Target, a nucleotidyltransferase domain-containing protein from Bacteroidota: MENTLNSLISSLKLLSNNKCYLFGSIIDENRNLKNDIDILILYKNENEPKIIREKLDQILILFPIHIIFLTYEEEDELNFIQRVNAVLI

Starting nanobody, numbered sequentially along its chain: QVQLVESGGGLVQPGGRLRLSCAASGFWDDIDMVQWYRQSPGTERELVAAILLNYDIIDYGDSVKGRFTISRDNAKTTVYLEMNSLKPEDTATYYCSARYGADKYWGRGTQVTVSS

In silico complex, binder last:
């Protein structure tokens, strides 16, 4: 898990046009190595989610990673980051 | 693959009510979000309501707040839009959409007409 998490974070930081957040059990008081890694990725263009997922494919097959994609406009309406206490990467 | 089928549209008088259904076939447990949109000819598509299924986070467009309610029934793999106090300005084709991972799916829409 820790090596996979570090690789994921490094890859996500390379996405210069997208804000990425961790949420769920990985950011709670106890990290559980058997739980999914939950990621929120904000985007603008509808072609981005498939491109981003393709860039992450090799990491995604190594561990259960759940990615929620929201546009910036959708996040402004839903306020998901605040509601789940998501942490900026 | 996810398929979405809307139903429940129709003609109703002002002040009336309708319930729209968005039935999903496919991988219900992996759907992240379902949204209702509406569009009248010559206008841009407008977000009406959204639900993030695993978190029960719900939002509404300002023009429908207090009149419309989004809900879901997991056993029927269906999301509902309960529309009350309907106004002529609610006349539109209503579409549901579902976010399934990196993919977004759309139904074909159902017509709602509010007219005396």
């Amino acid at each position: 898990m820790e090596n996979t998490l570090n690789s994921l974070i490094s890859s996500l930081k390379l996405l210069s046009n997208n804000k990425c957040y961790l949420f769920g059990s990985i950011i709670d008081e106890n990290r559980n190595l058997k739980n999914d890694i939950d990621i929120l990725i904000l985007y603008k263009n509808e072609n981005e989610p498939k491109i981003i997922r393709e860039k992450l494919d090799q990491i995604l097959i190594l561990f259960p990673i759940h990615i929620i994609f929201l546009t910036y406009e959708e996040e402004d309406e839903l306020n998901f980051i605040q509601r789940v206490n998501a942490v900026l990467i | 693959q996810v398929q979405l089928v809307e139903s429940g549209g129709g003609l109703v008088q002002p002040g009336g009510r309708l319930r729209l259904s968005c039935a999903a076939s496919g991988f219900w447990d992996d759907i992240d979000m379902v949204q209702w949109y509406r569009q009248s000819p010559g206008t841009e598509r407008e977000l009406v309501a959204a639900i993030l299924l695993n978190y029960d986070i719900i939002d509404y467009g300002d023009s429908v707040k207090g009149r419309f309610t989004i809900s879901r029934d997991n056993a029927k793999t269906t999301v509902y839009l309960e529309m009350n106090s309907l106004k002529p300005e609610d006349t539109a084709t209503y579409y549901c959409s579902a976010r399934y991972g990196a993919d977004k799916y759309w139904g074909r829409g159902t017509q709602v007409t509010v007219s005396s």

All structures and binding effects described here are computed by a model rather than measured.

## Mutant 1

Problem: What do M33K, A50L and I58E do to the starting nanobody, our first incumbent?

Solution: The modelled interaction is essentially unchanged, so the incumbent stays. In CDR1, Lys33 trades methionine's packing on target Leu70 for a salt bridge to target Glu74 and a hydrogen bond to the target's Phe69 backbone. In CDR2, Leu50 packs against target Glu74 and Leu78, while Glu58 only grazes the surface. Binder Lys104 switches from target Glu74 to Glu46, and binder Asp32 loses a hydrogen bond. Gains and losses may cancel.

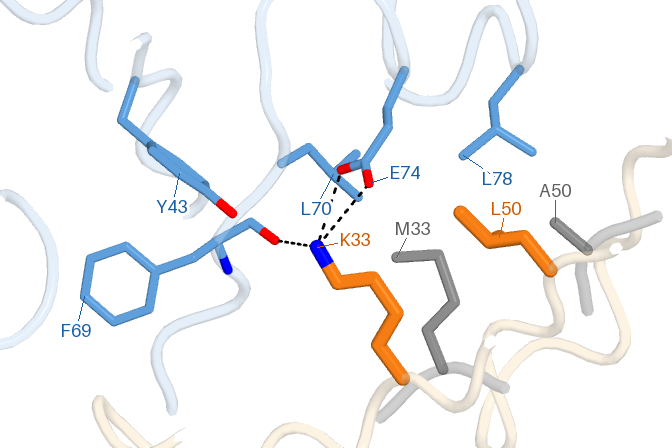
M33K and A50L near target Phe69, Leu70, Glu74 and Leu78, with old side chains gray, new ones orange and target residues blue. Dashes in these pictures mark polar contacts in a single prediction; the text follows the consensus of the predictions, so the two can differ.

## Mutant 2

Problem: How does Y55W, a larger aromatic ring in CDR2, fare?

Solution: Predicted binding holds level, and the mutation is not kept. Binder Tyr55 lies against a hydrophobic patch of target Phe23, Ile68, Phe80 and Val84. Tryptophan keeps all but Val84, so the patch seems to accept a bigger ring without rewarding it.

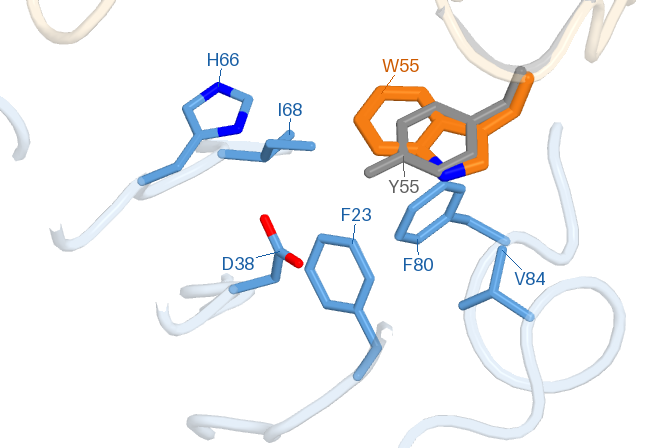
Y55W among target Phe23, Ile68, Phe80 and Val84.

## Mutant 3

Problem: What happens when G101M adds a side chain in CDR3?

Solution: The mutant is predicted to bind worse and is dropped. Binder Gly101 only brushes target Phe69, and methionine merely brushes target Arg53. Meanwhile, binder Arg99 and Asp103 lose their salt bridges to target Glu46 and Lys50. Methionine may disturb the loop while offering little in return.

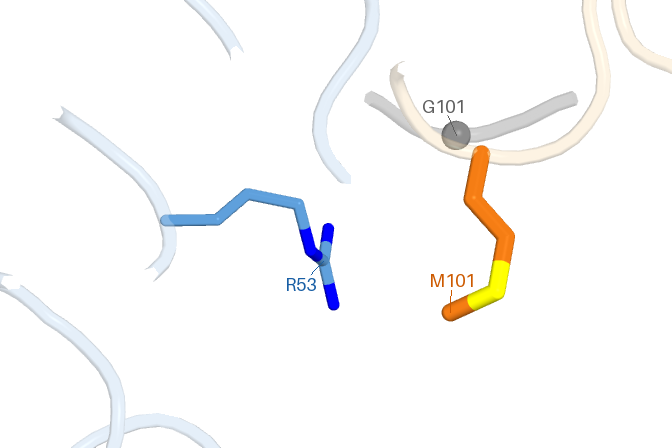
G101M beside target Arg53.

## Mutant 4

Problem: How do L52V, R99K and G101D perform together?

Solution: The modelled interaction gets stronger, and this mutant becomes the incumbent. Binder Val52 keeps leucine's packing on target Leu78 and Phe80. Lys99 in CDR3 still hydrogen-bonds to target Tyr43, but pairs with Glu74 instead of Glu46 and also bonds to the Phe69 backbone. Binder Asp101 packs on target Pro49 and Phe69 and forms a salt bridge with Arg53.

Elsewhere, binder Tyr55 gains a hydrogen bond to target Asp38, while binder Asp32 and Gln35 lose theirs. The new charge pairs plausibly help, though no mutation is tested alone.

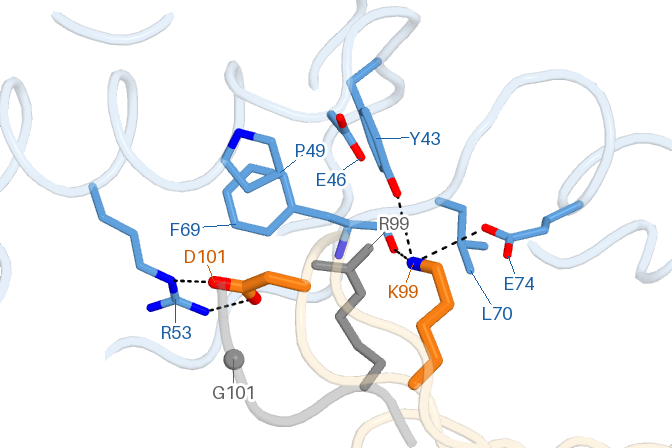
R99K and G101D with target Tyr43, Glu46, Arg53, Phe69 and Glu74.

## Mutant 5

Problem: What follows from I57L, D59P and K99G?

Solution: Predicted binding is far worse, and the incumbent stands. The model cannot place this mutant reliably, so only the old contacts offer clues. Binder Ile57 packs on target Phe80, Arg83 and Val84, whereas Asp59 makes little contact. Glycine cannot supply binder Lys99's salt bridge or hydrogen bonds, and proline may strain the backbone. Either could contribute.

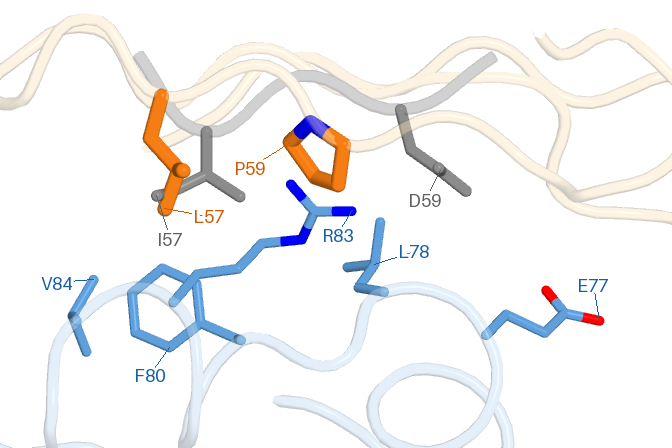
I57L and D59P near target Glu77, Leu78, Phe80 and Arg83.

## Mutant 6

Problem: What is the effect of V52D, I57L and A102L?

Solution: The modelled interaction gets much weaker, and all three are discarded. Again, no trustworthy bound arrangement emerges. Aspartate puts a charge where binder Val52 meets hydrophobic target Leu78 and Phe80, which is probably costly. Leucine may also crowd the spot where binder Ala102 rests on target Tyr43, Glu46 and Pro49. The share due to I57L is unknown.

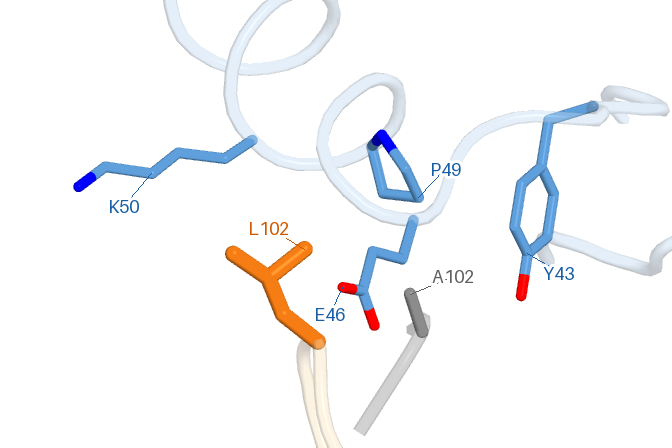
A102L laid onto the incumbent's pose, beside target Tyr43, Glu46, Pro49 and Lys50.

## Mutant 7

Problem: How does I58T in CDR2 compare with the incumbent?

Solution: It is predicted to bind better and takes over. Binder residue 58 hydrogen-bonds to target Arg83 through its backbone both before and after. Binder Asp59 and Asp101 gain packing on target Glu77 and Arg53, respectively, while binder Ile57 leaves target Val84. These small shifts do not clearly explain the gain.

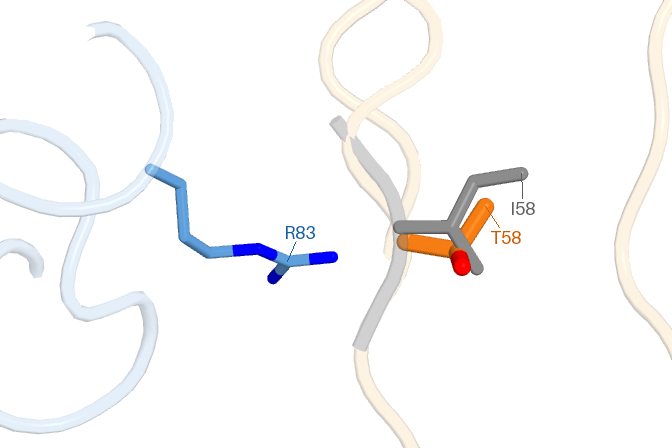
I58T beside target Arg83.

## Mutant 8

Problem: What does trimming a carbon with I57V do?

Solution: The modelled interaction stays about as strong, leaving the incumbent in place. Binder Val57 packs on target Phe80 and Arg83 just as isoleucine does, although binder Asp101 loses its packing on target Arg53. The extra carbon appears dispensable.

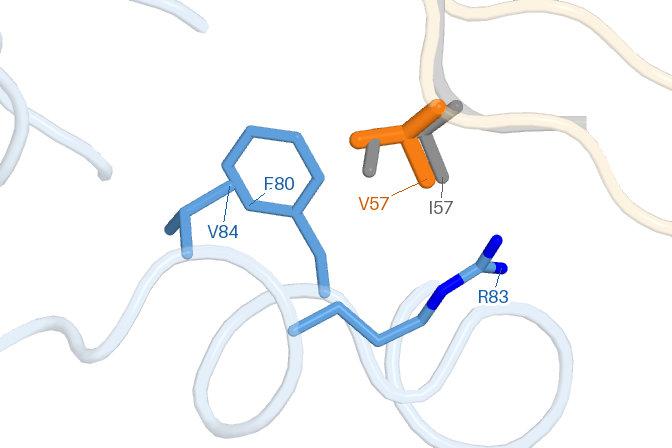
I57V against target Phe80, Arg83 and Val84.

## Mutant 9

Problem: How does CDR2 respond to N54V, Y55F and I57L?

Solution: Predicted binding weakens, so none is carried forward. Binder Val54 adds packing on target His66 and Ile68, and Leu57 keeps isoleucine's partners. Binder Phe55, lacking the hydroxyl, loses the hydrogen bond to target Asp38 and shifts from Phe80 to Val84. That loss may outweigh the added packing.

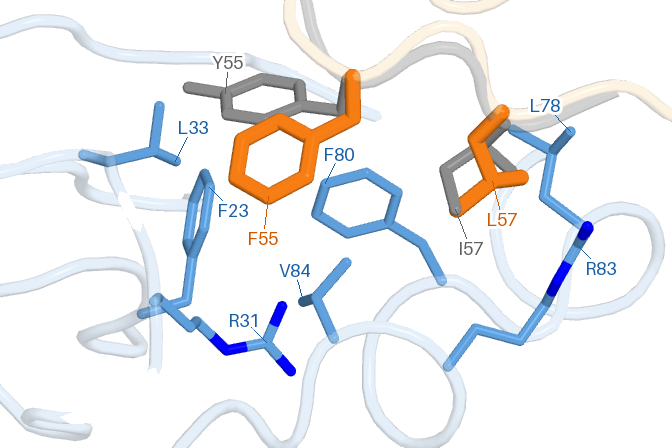
Y55F and I57L near target Phe23, Phe80, Arg83 and Val84.

## Mutant 10

Problem: What comes of V52L, N54I, D59E and D101E?

Solution: This mutant is predicted to bind far worse and is set aside. Binder Leu52 keeps target Phe80 but loses Leu78, and binder Lys99 loses its bond to the target's Phe69 backbone. Yet binder Ile54 packs on target His66, Glu59 pairs with target Arg83, and Glu101 retains aspartate's contacts. The contacts do not account for so large a drop.

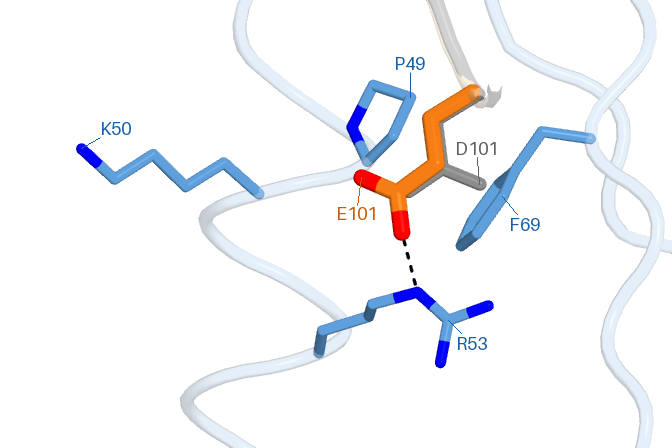
D101E with target Pro49, Arg53 and Phe69.

## Mutant 11

Problem: What happens when Y55I swaps a ring for a branched chain?

Solution: The modelled interaction gets much weaker, and tyrosine stays. Binder Tyr55 packs on target Phe23, Asp38 and Phe80 and hydrogen-bonds to Asp38; isoleucine touches only Phe80. Since tryptophan was tolerated earlier, this site seems to need the reach of a large ring, beyond hydrophobicity alone.

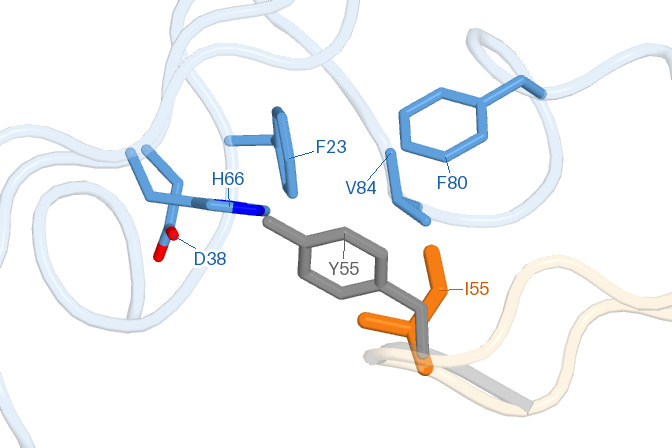
Y55I near target Phe23, Asp38 and Phe80.

## Mutant 12

Problem: How does D30E in CDR1 affect the complex?

Solution: Predicted binding barely moves, and the incumbent remains. Neither acid at binder position 30 makes lasting contact with the target, which probably explains the indifference. Binder Asp59 picks up packing on target Leu78 without evident benefit.

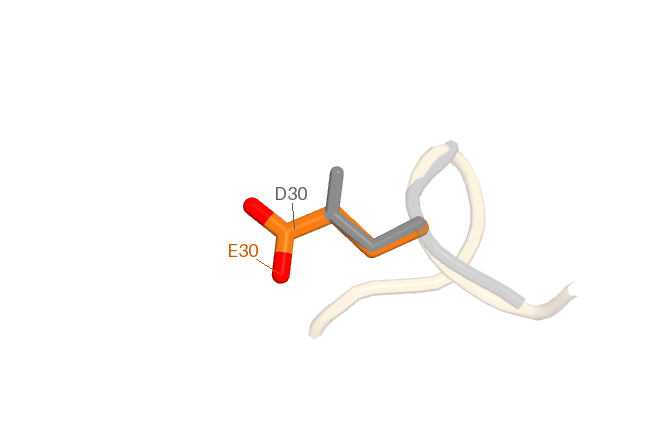
D30E, with no target residue close enough to be drawn.

## Mutant 13

Problem: What do I57E, D59N and D101Y achieve together?

Solution: Much weaker predicted binding rules this mutant out. Binder Asn59 removes a like-charge clash with target Glu77 and hydrogen-bonds to that residue's backbone and to Arg83. However, binder Glu57 brings a charge against hydrophobic target Phe80 and Val84, and Tyr101 gives up the salt bridge to target Arg53 and the packing on Pro49 and Phe69. These costs probably dominate.

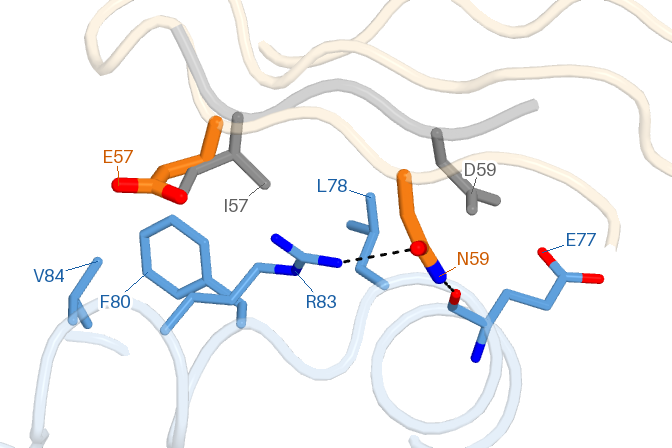
I57E and D59N near target Glu77, Phe80, Arg83 and Val84.

## Mutant 14

Problem: Where do D56G, I57V and T58I leave the design?

Solution: The modelled interaction is about the same, so the incumbent holds. Binder position 56 has no steady target partner either way, Val57 preserves the packing on target Phe80 and Arg83, and Ile58 keeps the backbone bond to Arg83. Undoing I58T shows no net cost here, so threonine's advantage may depend on its neighbours.

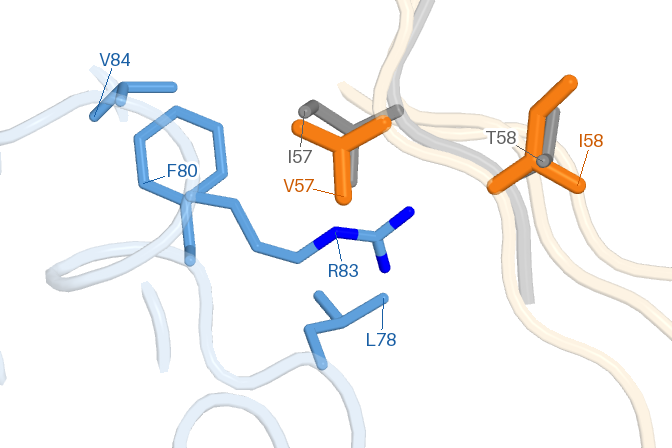
I57V and T58I beside target Phe80 and Arg83.

## Mutant 15

Problem: How do N54L, Y55H, D59T and Y100L fare?

Solution: The mutant is predicted to bind worse and is not adopted. Binder His55 keeps the hydrogen bond to target Asp38 but loses Phe80, and binder Val52 slips off target Leu78. Binder Leu54 and Thr59 pack on target His66 and Arg83, respectively, while Leu100 loses tyrosine's faint contact with target Arg53. Thinner hydrophobic packing may be responsible, despite new polar contacts elsewhere.

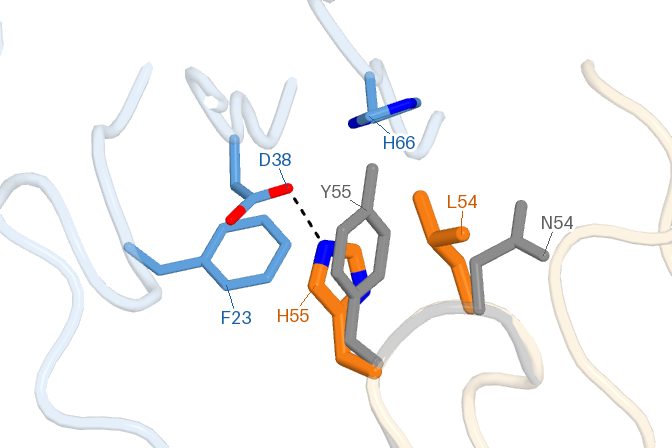
Y55H and N54L near target Phe23, Asp38 and His66, with the old binder laid onto the new pose.

## Mutant 16

Problem: What results from D56G, I57V, Y100I and K104Y?

Solution: The modelled interaction gets stronger, making this the new incumbent. In CDR3, Tyr104 hydrogen-bonds to target Glu74, where the incumbent's lysine had no steady partner, and binder Lys99 adds packing on target Leu70. Binder Gly56 and Ile100 make no lasting contacts, and Val57 keeps target Phe80 and Arg83. D56G and I57V featured in a neutral mutant, which points toward the CDR3 pair without isolating either.

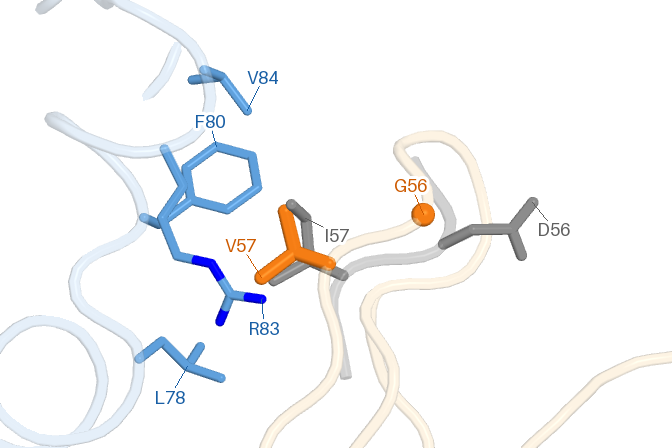
I57V and D56G near target Leu78, Phe80, Arg83 and Val84.

## Mutant 17

Problem: What is the outcome of A50D, T58V and D101N?

Solution: Predicted binding falls sharply, and the incumbent is retained. Binder Asp50 places a negative charge near target Glu77. Binder Asn101 reduces the salt bridge with target Arg53 to a hydrogen bond and loses Pro49 and Phe69. Binder Val58 keeps its backbone bond, but Val52 leaves target Leu78. Both charge changes plausibly hurt.

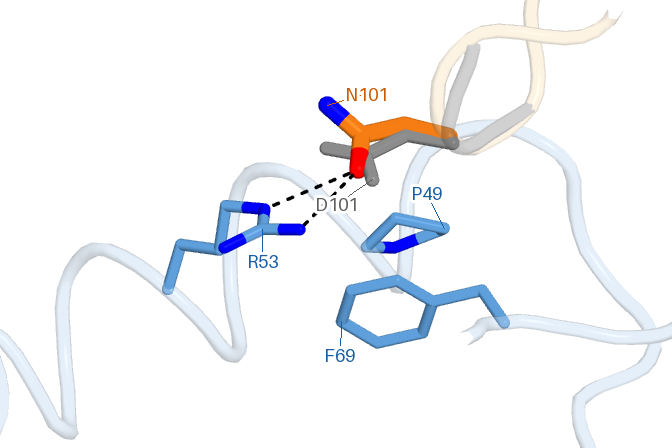
D101N with target Pro49, Arg53 and Phe69.

## Mutant 18

Problem: What does D101A do on its own?

Solution: The modelled interaction gets weaker, so aspartate stays. Binder Ala101 cannot pair with target Arg53 and only skims Tyr43, Pro49 and Phe69. This single mutation shows that the model values the aspartate side chain, probably for both its charge and its packing.

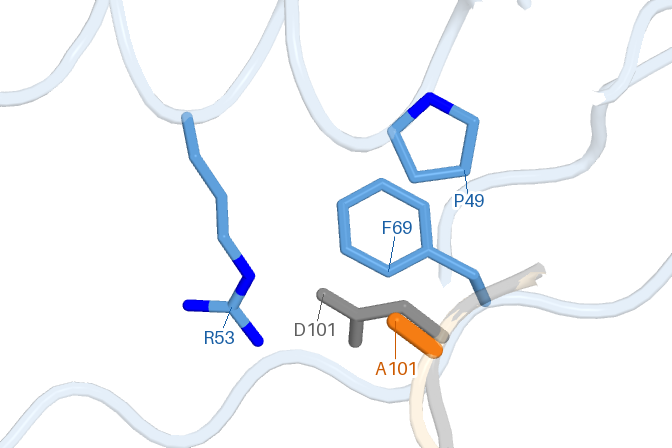
D101A near target Pro49, Arg53 and Phe69.

## Mutant 19

Problem: How do Y55H, V57M, K99R and Y104A compare with the incumbent?

Solution: They are predicted to make binding far worse and are rejected. Binder His55 retains only target Phe23. Binder Arg99 keeps the salt bridge to target Glu74 but loses Tyr43 and Leu70, and Ala104 cannot hydrogen-bond to Glu74. Binder Met57 preserves valine's packing, and Asn54 gains a bond to target His66. Losses across both loops probably add up.

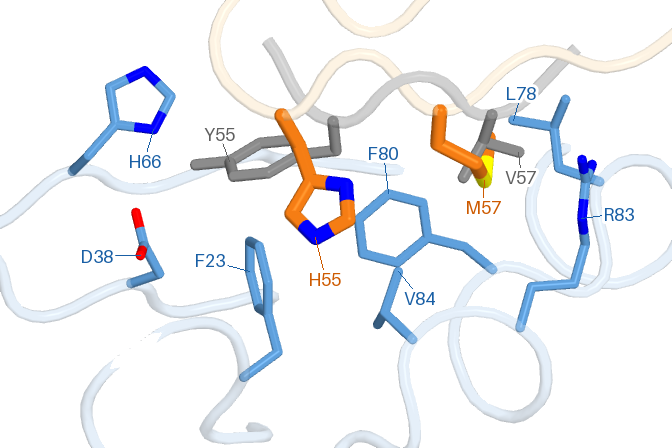
Y55H and V57M near target Phe23, Asp38, Phe80 and Arg83.

## What this target wants

The best design overall is mutant 16: QVQLVESGGGLVQPGGRLRLSCAASGFWDDIDMVQWYRQSPGTERELVAAIVLNYGVTDYGDSVKGRFTISRDNAKTTVYLEMNSLKPEDTATYYCSAKIDADYYWGRGTQVTVSS

It carries L52V, D56G, I57V, I58T, R99K, Y100I, G101D and K104Y. It is predicted to bind far better than the starting nanobody, and its interface is modelled with confidence.

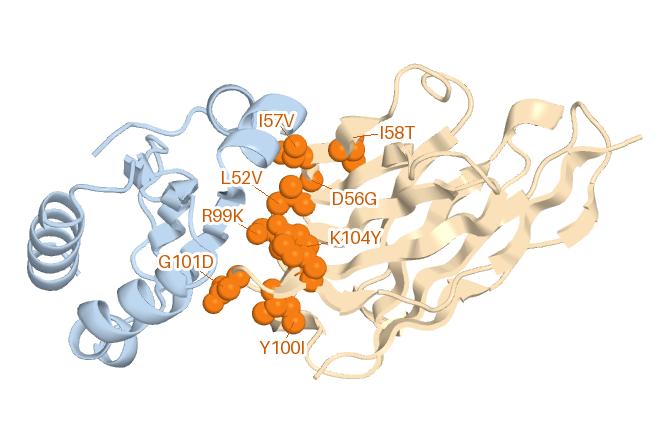
The final complex, with the target pale blue, the binder pale orange and side chains that differ from the start as orange spheres.

In CDR2, the predictions favor compact hydrophobic residues around target Leu78 and Phe80: valine at binder position 52, and valine or isoleucine at 57. Position 55 does best with a large aromatic residue, with tyrosine both covering target Phe23 and Phe80 and bonding to Asp38. Position 58 holds target Arg83 through its backbone.

In CDR3, they favor complementary polar groups: Lys99 against target Tyr43 and Glu74, Asp101 against target Arg53, and Tyr104 bonding to Glu74, with small Ala102 resting on target Pro49. The evidence is most direct for binder positions 55 and 101, which were mutated alone.

The predictions argue against losing the ring at binder position 55 or the aspartate at 101. Less certainly, because these mutations came in groups, they also discourage replacing Lys99, enlarging Ala102, or putting acids at binder positions 50, 52 and 57, near target Glu77 and the hydrophobic patch.